# Mutating a minibinder against mammalian ependymin-related protein 1

Our target was mammalian ependymin-related protein 1 from Heteromyidae, or possibly one domain of it.

Target sequence: MPGRDPPRVARGLPGAWLLLLGALGVLGAAGAPGAPRPCQAPQQWEGRQVVFEQRSGRNSRALLAYDGPGRRVRVLDERKALIPCKRLFEYILLYKEGVMFQIEQATKQCSKISLTEPWDPLDIPQNSTFEDEYSIGGPQEQITVQEWSDRKSARSYETWIGVYTAKDCYPVQETFIRNYSVVLSTRFFDLQLGIKDPSVFTPPSTCQMAQLEKMSEDCSW

Starting minibinder: MRRFGITDEEKAAFGMVYILKIKDREEARKRAREFVERMDKEILEELREKYPEKFEELMELYR

Every structure and outcome here was computed rather than measured, with each effect judged by comparing predicted interfaces.

## K11M and E42L

We begin with K11M in the binder's first helix and E42L in its third, a pair predicted to be very harmful. In the starting design, K11 had formed a salt bridge with target E53, despite lying near the positive target R58, and E42 had formed another with target R55. Methionine and leucine carry no charge to sustain such pairings. That may be why the binder could no longer be placed reliably, although the two effects could not be separated. The starting design remained the current lead.

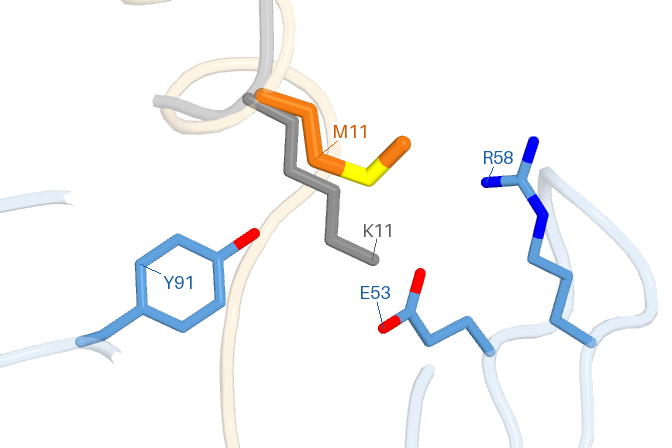
K11M laid onto the earlier pose, with the old side chain in gray, the new one in orange, and target E53, R58 and Y91 in blue. These views use one predicted model apiece and draw its polar contacts as dashes; a bond that most other predictions lack is treated as absent in the text.

## I6S and F14N

With I6S and F14N, the modelled interface deteriorated sharply. Consider where these residues had been. I6, in the binder's opening loop, had rested against target Y91 and M100. F14, on the first helix, had shared those partners and spread across the target's strands to F101, Q102, S111, K112 and I113. Small polar replacements probably left this largely hydrophobic surface uncovered. No convincing binding arrangement emerged, and both mutations were dropped.

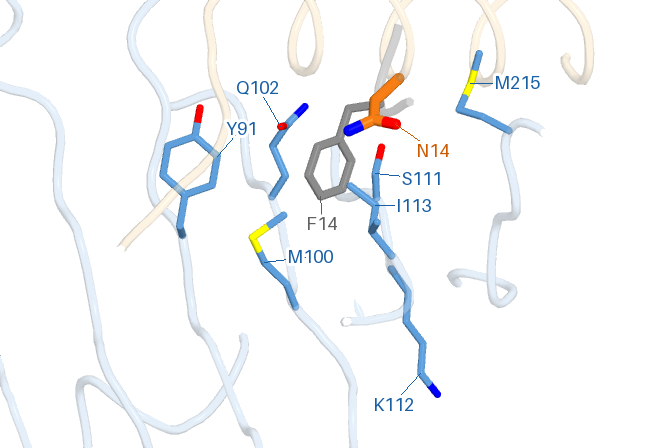
F14N among target residues including Y91, M100, Q102 and I113.

## K50L and E53M

Next came K50L in the binder's third helix and E53M in its fourth, together predicted to be harmful. K50 had leaned on target T116 and formed a salt bridge with target E117, whereas leucine only grazed T116. Binder position 53 had no lasting contact with the target before or after. The lost charge pair was therefore the likelier explanation, though an indirect effect of E53M remained possible. Neither was kept.

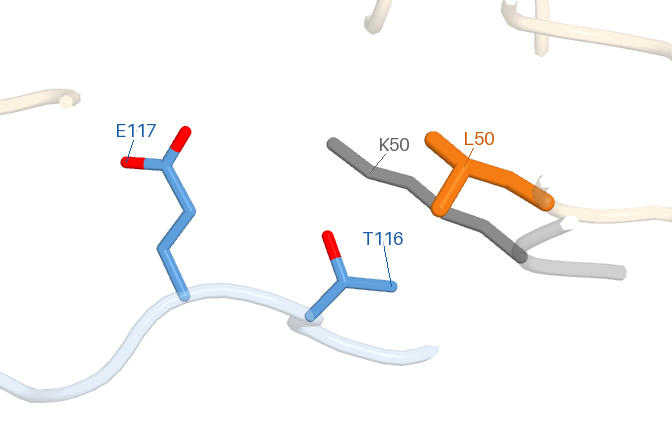
K50L beside target T116 and E117.

## F14S

What about F14S by itself? The modelled interface deteriorated severely. The binder's phenylalanine had covered the target surface from Y91 and M100 across to I113, and with serine there, the prediction found no dependable placement. Because this mutation came alone, we can assign the loss to position 14, most likely to the removal of its broad nonpolar ring. The current lead stood.

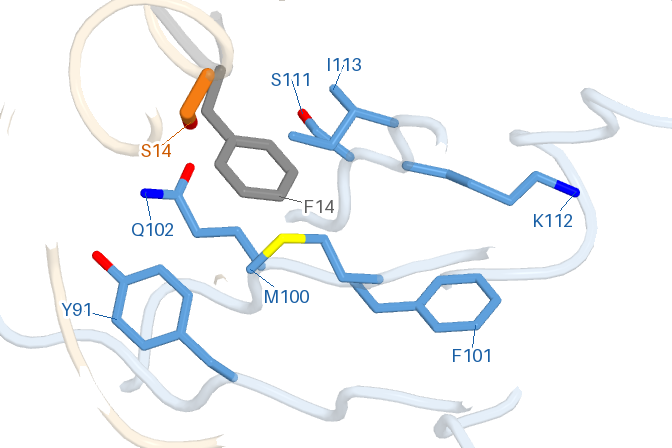
F14S laid onto the earlier pose, with target Y91, M100, F101, Q102 and S111 to I113.

## M1Y and E10K

M1Y and E10K were predicted to be harmless as a pair, but no improvement. At the binder's tip, tyrosine preserved methionine's contact with target F176, reached target W160 and hydrogen-bonded to target D150. On the first helix, K10 held on to target M100, gave up target I113 and gained a salt bridge with target E117.

Elsewhere, binder K54 picked up target I113 as binder A13 lost it, and binder I6 lost target M100. Gains and losses may have cancelled, a reminder that attractive new contacts need not make a better design. The pair was not carried forward.

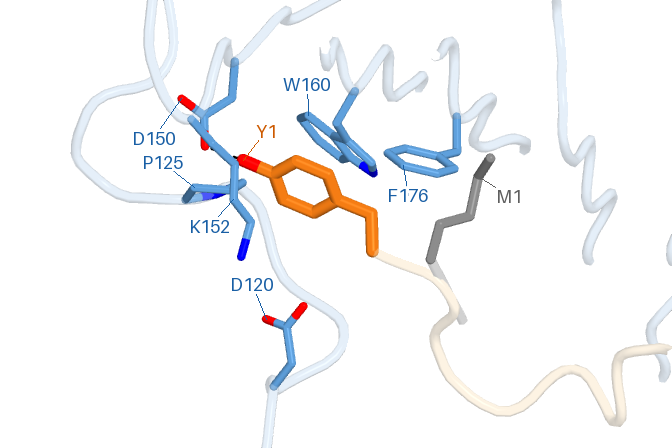
M1Y with the old binder laid onto the new pose, near target D150, W160 and F176.

## F14L and K21I

The modelled interface deteriorated when F14L and K21I were made together in the first helix. Leucine retained much of the phenylalanine's footprint but missed target M100 and F101. Binder position 21 lost its faint touch on target C110 and S111. Binder I6 gained target L93, while the salt bridge from binder E42 to target R55 disappeared. Leucine seemed only a partial substitute for the ring, though K21I may have contributed, and the design was set aside.

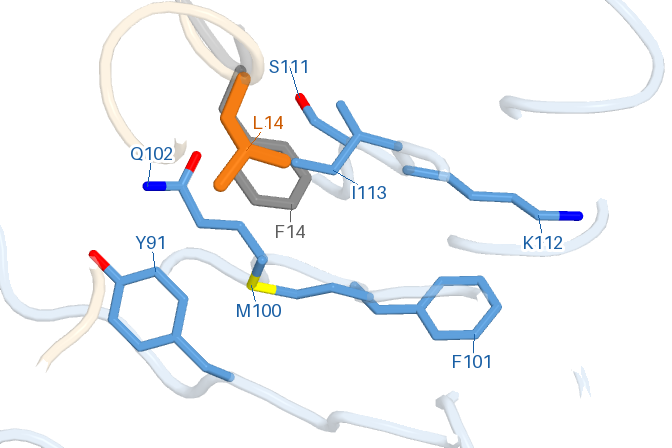
F14L with target Y91, M100, F101, Q102 and S111 to I113.

## I6P and E42P

Two prolines, I6P and E42P, left the modelled interface about as good as the current lead's. P6 still met target Y91 and M100, while P42 lost the salt bridge to target R55. The binder also shifted. Its R2 paired with target E117, and its R3 reached target T186 and the backbone of D120. In exchange, binder K50 let go of target T116 and E117, and binder Y51 of target I113. That looked like an even trade, and the current lead stayed.

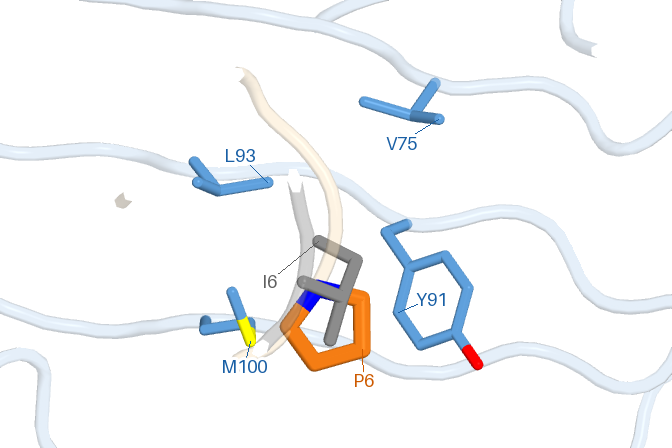
I6P near target V75, Y91, L93 and M100.

## K11N and D40N

The design carrying K11N and D40N was predicted to be strongly harmful to the interface. Binder K11 had paired with target E53, and binder D40, in a loop, with target R55. Asparagine can hydrogen-bond, but it is neutral and cannot replace a salt bridge. As in the first design, removing charges facing this part of the target left the binder's position uncertain, with neither mutation individually implicated. Both were discarded.

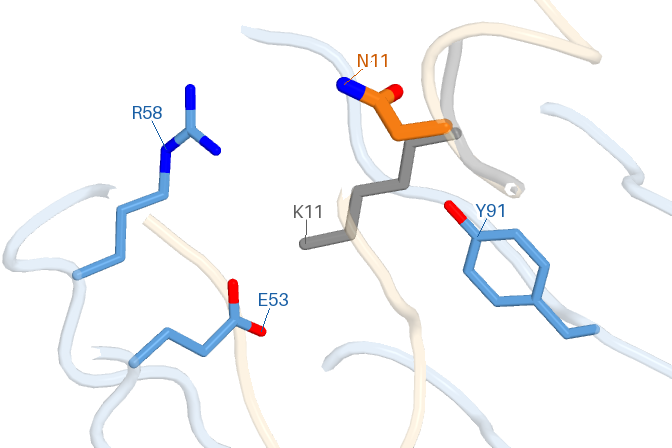
K11N laid onto the earlier pose, beside target E53, R58 and Y91.

## R3K and F14I

Under R3K and F14I, the modelled interface deteriorated drastically. R3, in the binder's opening loop, had made salt bridges with target D120 and E174 and hydrogen bonds to the target backbone at P121 and D123. Lysine keeps the charge but lacks arginine's flat spread of hydrogen-bond donors. Likewise, isoleucine stays hydrophobic but lacks the ring that had lain across the target's strands. Either change of shape could explain why no credible complex appeared, and neither was retained.

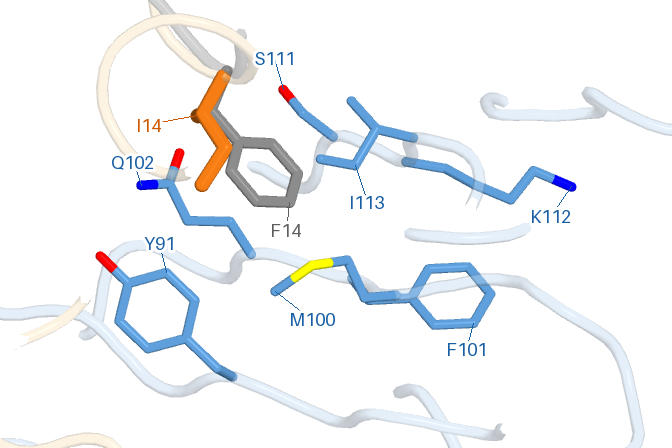
F14I laid onto the earlier pose, among target residues including Y91, M100 and I113.

## Y18K and D40Y

Combining Y18K with D40Y was predicted to be very harmful. Y18, on the binder's first helix, had touched target Q109, and D40 had offered its negative charge to target R55. The variant had no trustworthy placement, so we have no new contacts to examine. Replacing a salt-bridging aspartate with a bulky ring was one plausible cause, but this design could not tell the mutations apart. The current lead was unchanged.

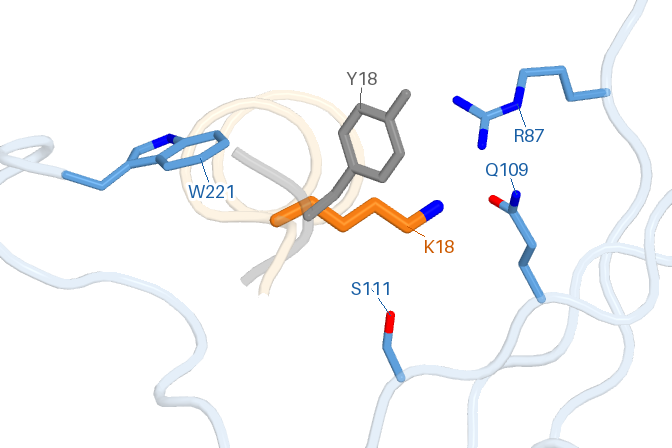
Y18K with target R87, Q109, S111 and W221.

## I6L

On its own, I6L was predicted to be harmless, with no real gain. Leucine sat against target Y91 and M100 just as isoleucine had. Binder R3 added a hydrogen bond to the backbone of target D120, while binder E10 and E42 lost target M100 and R55, respectively. Taken with the proline design, this suggested that position 6 accepted several nonpolar shapes. Isoleucine stayed.

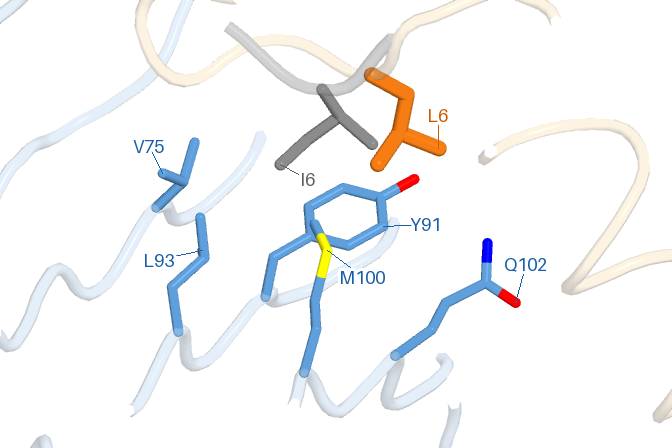
I6L near target V75, Y91, L93, M100 and Q102.

## E10T

With the single mutation E10T, the modelled interface improved. The binder's glutamate had lain against target M100 and I113, and threonine kept only M100. Binder R2 gained target F176, though it also approached the like-charged target R155, and binder R3 settled against target P121. Meanwhile, binder I6 lost target M100 and binder A13 lost target I113.

Those mixed changes did not explain the gain by themselves. One inference is that a compact, uncharged side chain suited the neighbouring methionine better than glutamate or lysine did. This design became the current lead.

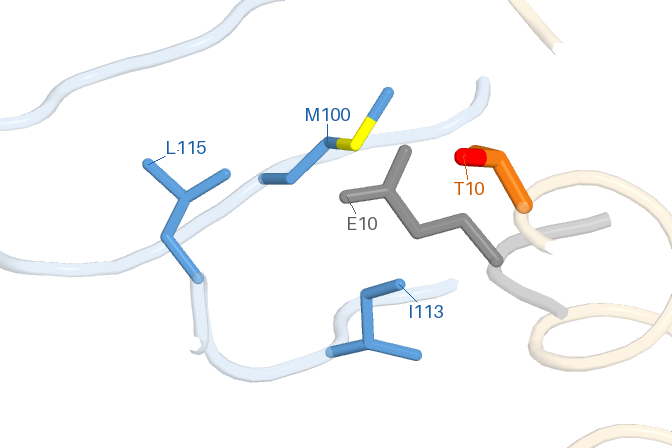
E10T beside target M100, I113 and L115.

## G5A and Y18K

Added on top of E10T, G5A and Y18K were predicted to be helpful. In the opening loop, glycine had only skimmed target Q49 and V51, and alanine's methyl group now rested on V51. Binder Y18, which in the current lead lay against target L212 and M215, became a lysine that hydrogen-bonded to target Q102 and contacted target E213, despite the nearby positive charge of target R87.

Either mutation, or both, could have supplied the benefit. Remember that Y18K had fared badly alongside D40Y, which now pointed toward D40Y or the different background as the cause. G5A and Y18K both joined the current lead.

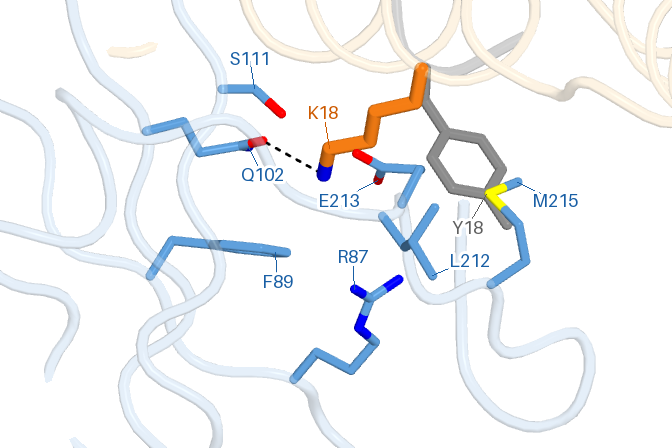
Y18K among target residues including R87, Q102, L212, E213 and M215.

## T10G and D40I

T10G and D40I made the modelled interface deteriorate greatly. Binder T10 had contacted target M100, while binder D40 by now only brushed target R55. Glycine removes the side chain and tends to loosen a helix, and isoleucine puts a hydrophobic group where a charge had been. Either might account for the failure to locate the binder with any certainty. The current lead kept T10 and D40.

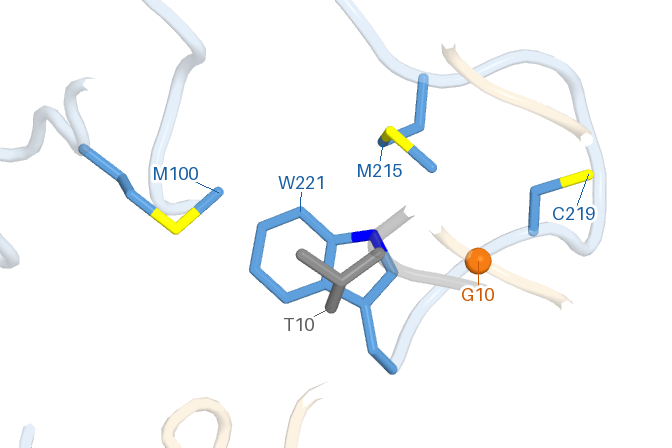
T10G with target M100, M215, C219 and W221.

## K18R

K18R was predicted to be harmless, performing about like the current lead. Arginine preserved the hydrogen bond to target Q102 and the contact with target E213, added target M215, and still sat near target R87. Binder R3 exchanged target F176 for a hydrogen bond to target Y164, and binder K21 reached target E213. Binder E9 lost both its salt bridge with target R55 and its unfavorable closeness to target E53. Either long, positive side chain appeared to serve, and lysine was retained.

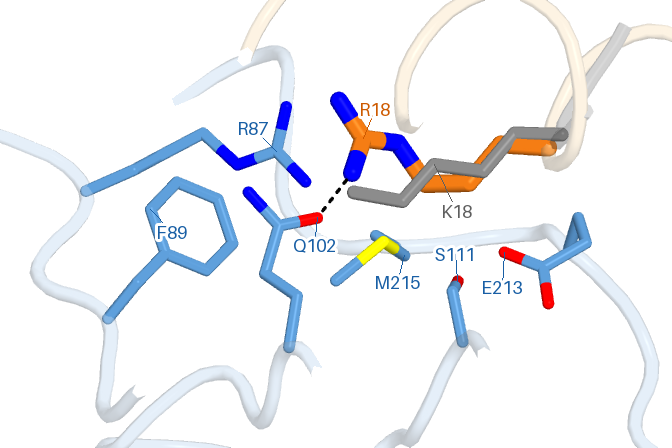
K18R near target R87, Q102, E213 and M215.

## A5W

After A5W, the modelled interface neither improved nor deteriorated appreciably. Where the binder's alanine had touched target V51, tryptophan reached target L64, Y66, V73 and L93, and the binder moved. Its F4 gained target F176, L184 and S185, but its R2 left target L184 and the like-charged R178, and its R3 left target F176. The large ring apparently fitted by rearranging the loop's contacts, without net benefit. Alanine stayed.

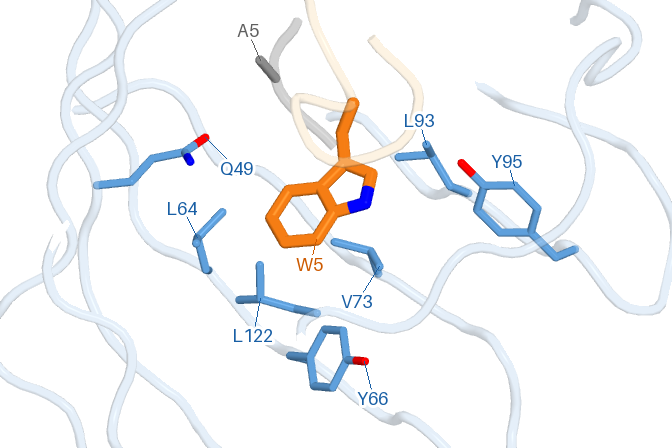
A5W among target residues including L64, Y66, V73 and L93.

## G5A, E10T and Y18K together

The best design overall carried G5A, E10T and Y18K. Its interface was predicted with confidence and was greatly improved over the start.

Final sequence: MRRFAITDETKAAFGMVKILKIKDREEARKRAREFVERMDKEILEELREKYPEKFEELMELYR

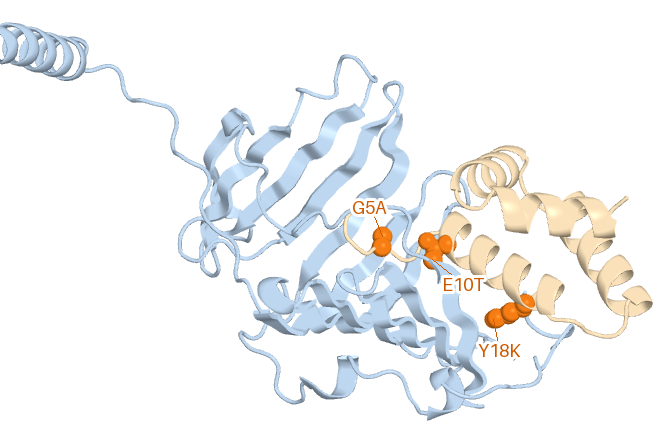
The whole final complex, with the target in pale blue, the binder in pale orange, and the side chains changed by G5A, E10T and Y18K as orange spheres.

So what did this target want? Most clearly, the predictions favored phenylalanine at binder position 14, spread over the target strands around Y91, M100 and I113. Every design that replaced it fared worse, although only serine was tested alone. The binder's opening loop provided another anchor, with R3 engaging target D120, E174 and nearby backbone, and F4 nestled against target Y66, V73 and W119. That reading rested mainly on contacts, since F4 was never mutated and R3 never alone.

Around these anchors, the predictions favored threonine at binder position 10, a nonpolar residue at 6, and alanine at 5 combined with a long, positive side chain at 18. Extra bulk at 5 bought nothing. They also favored keeping binder K50 opposite target E117, where neighbouring binder Y51 held target I113, S114 and T116.

As for what to avoid, the predictions argued against small polar residues at binder position 14 and against stripping charges that faced target E53 and R55. Every design lacking binder K11 or D40 deteriorated greatly. Treat that as a caution, however, because each carried a second mutation, and neither residue made a firm target contact in the final model.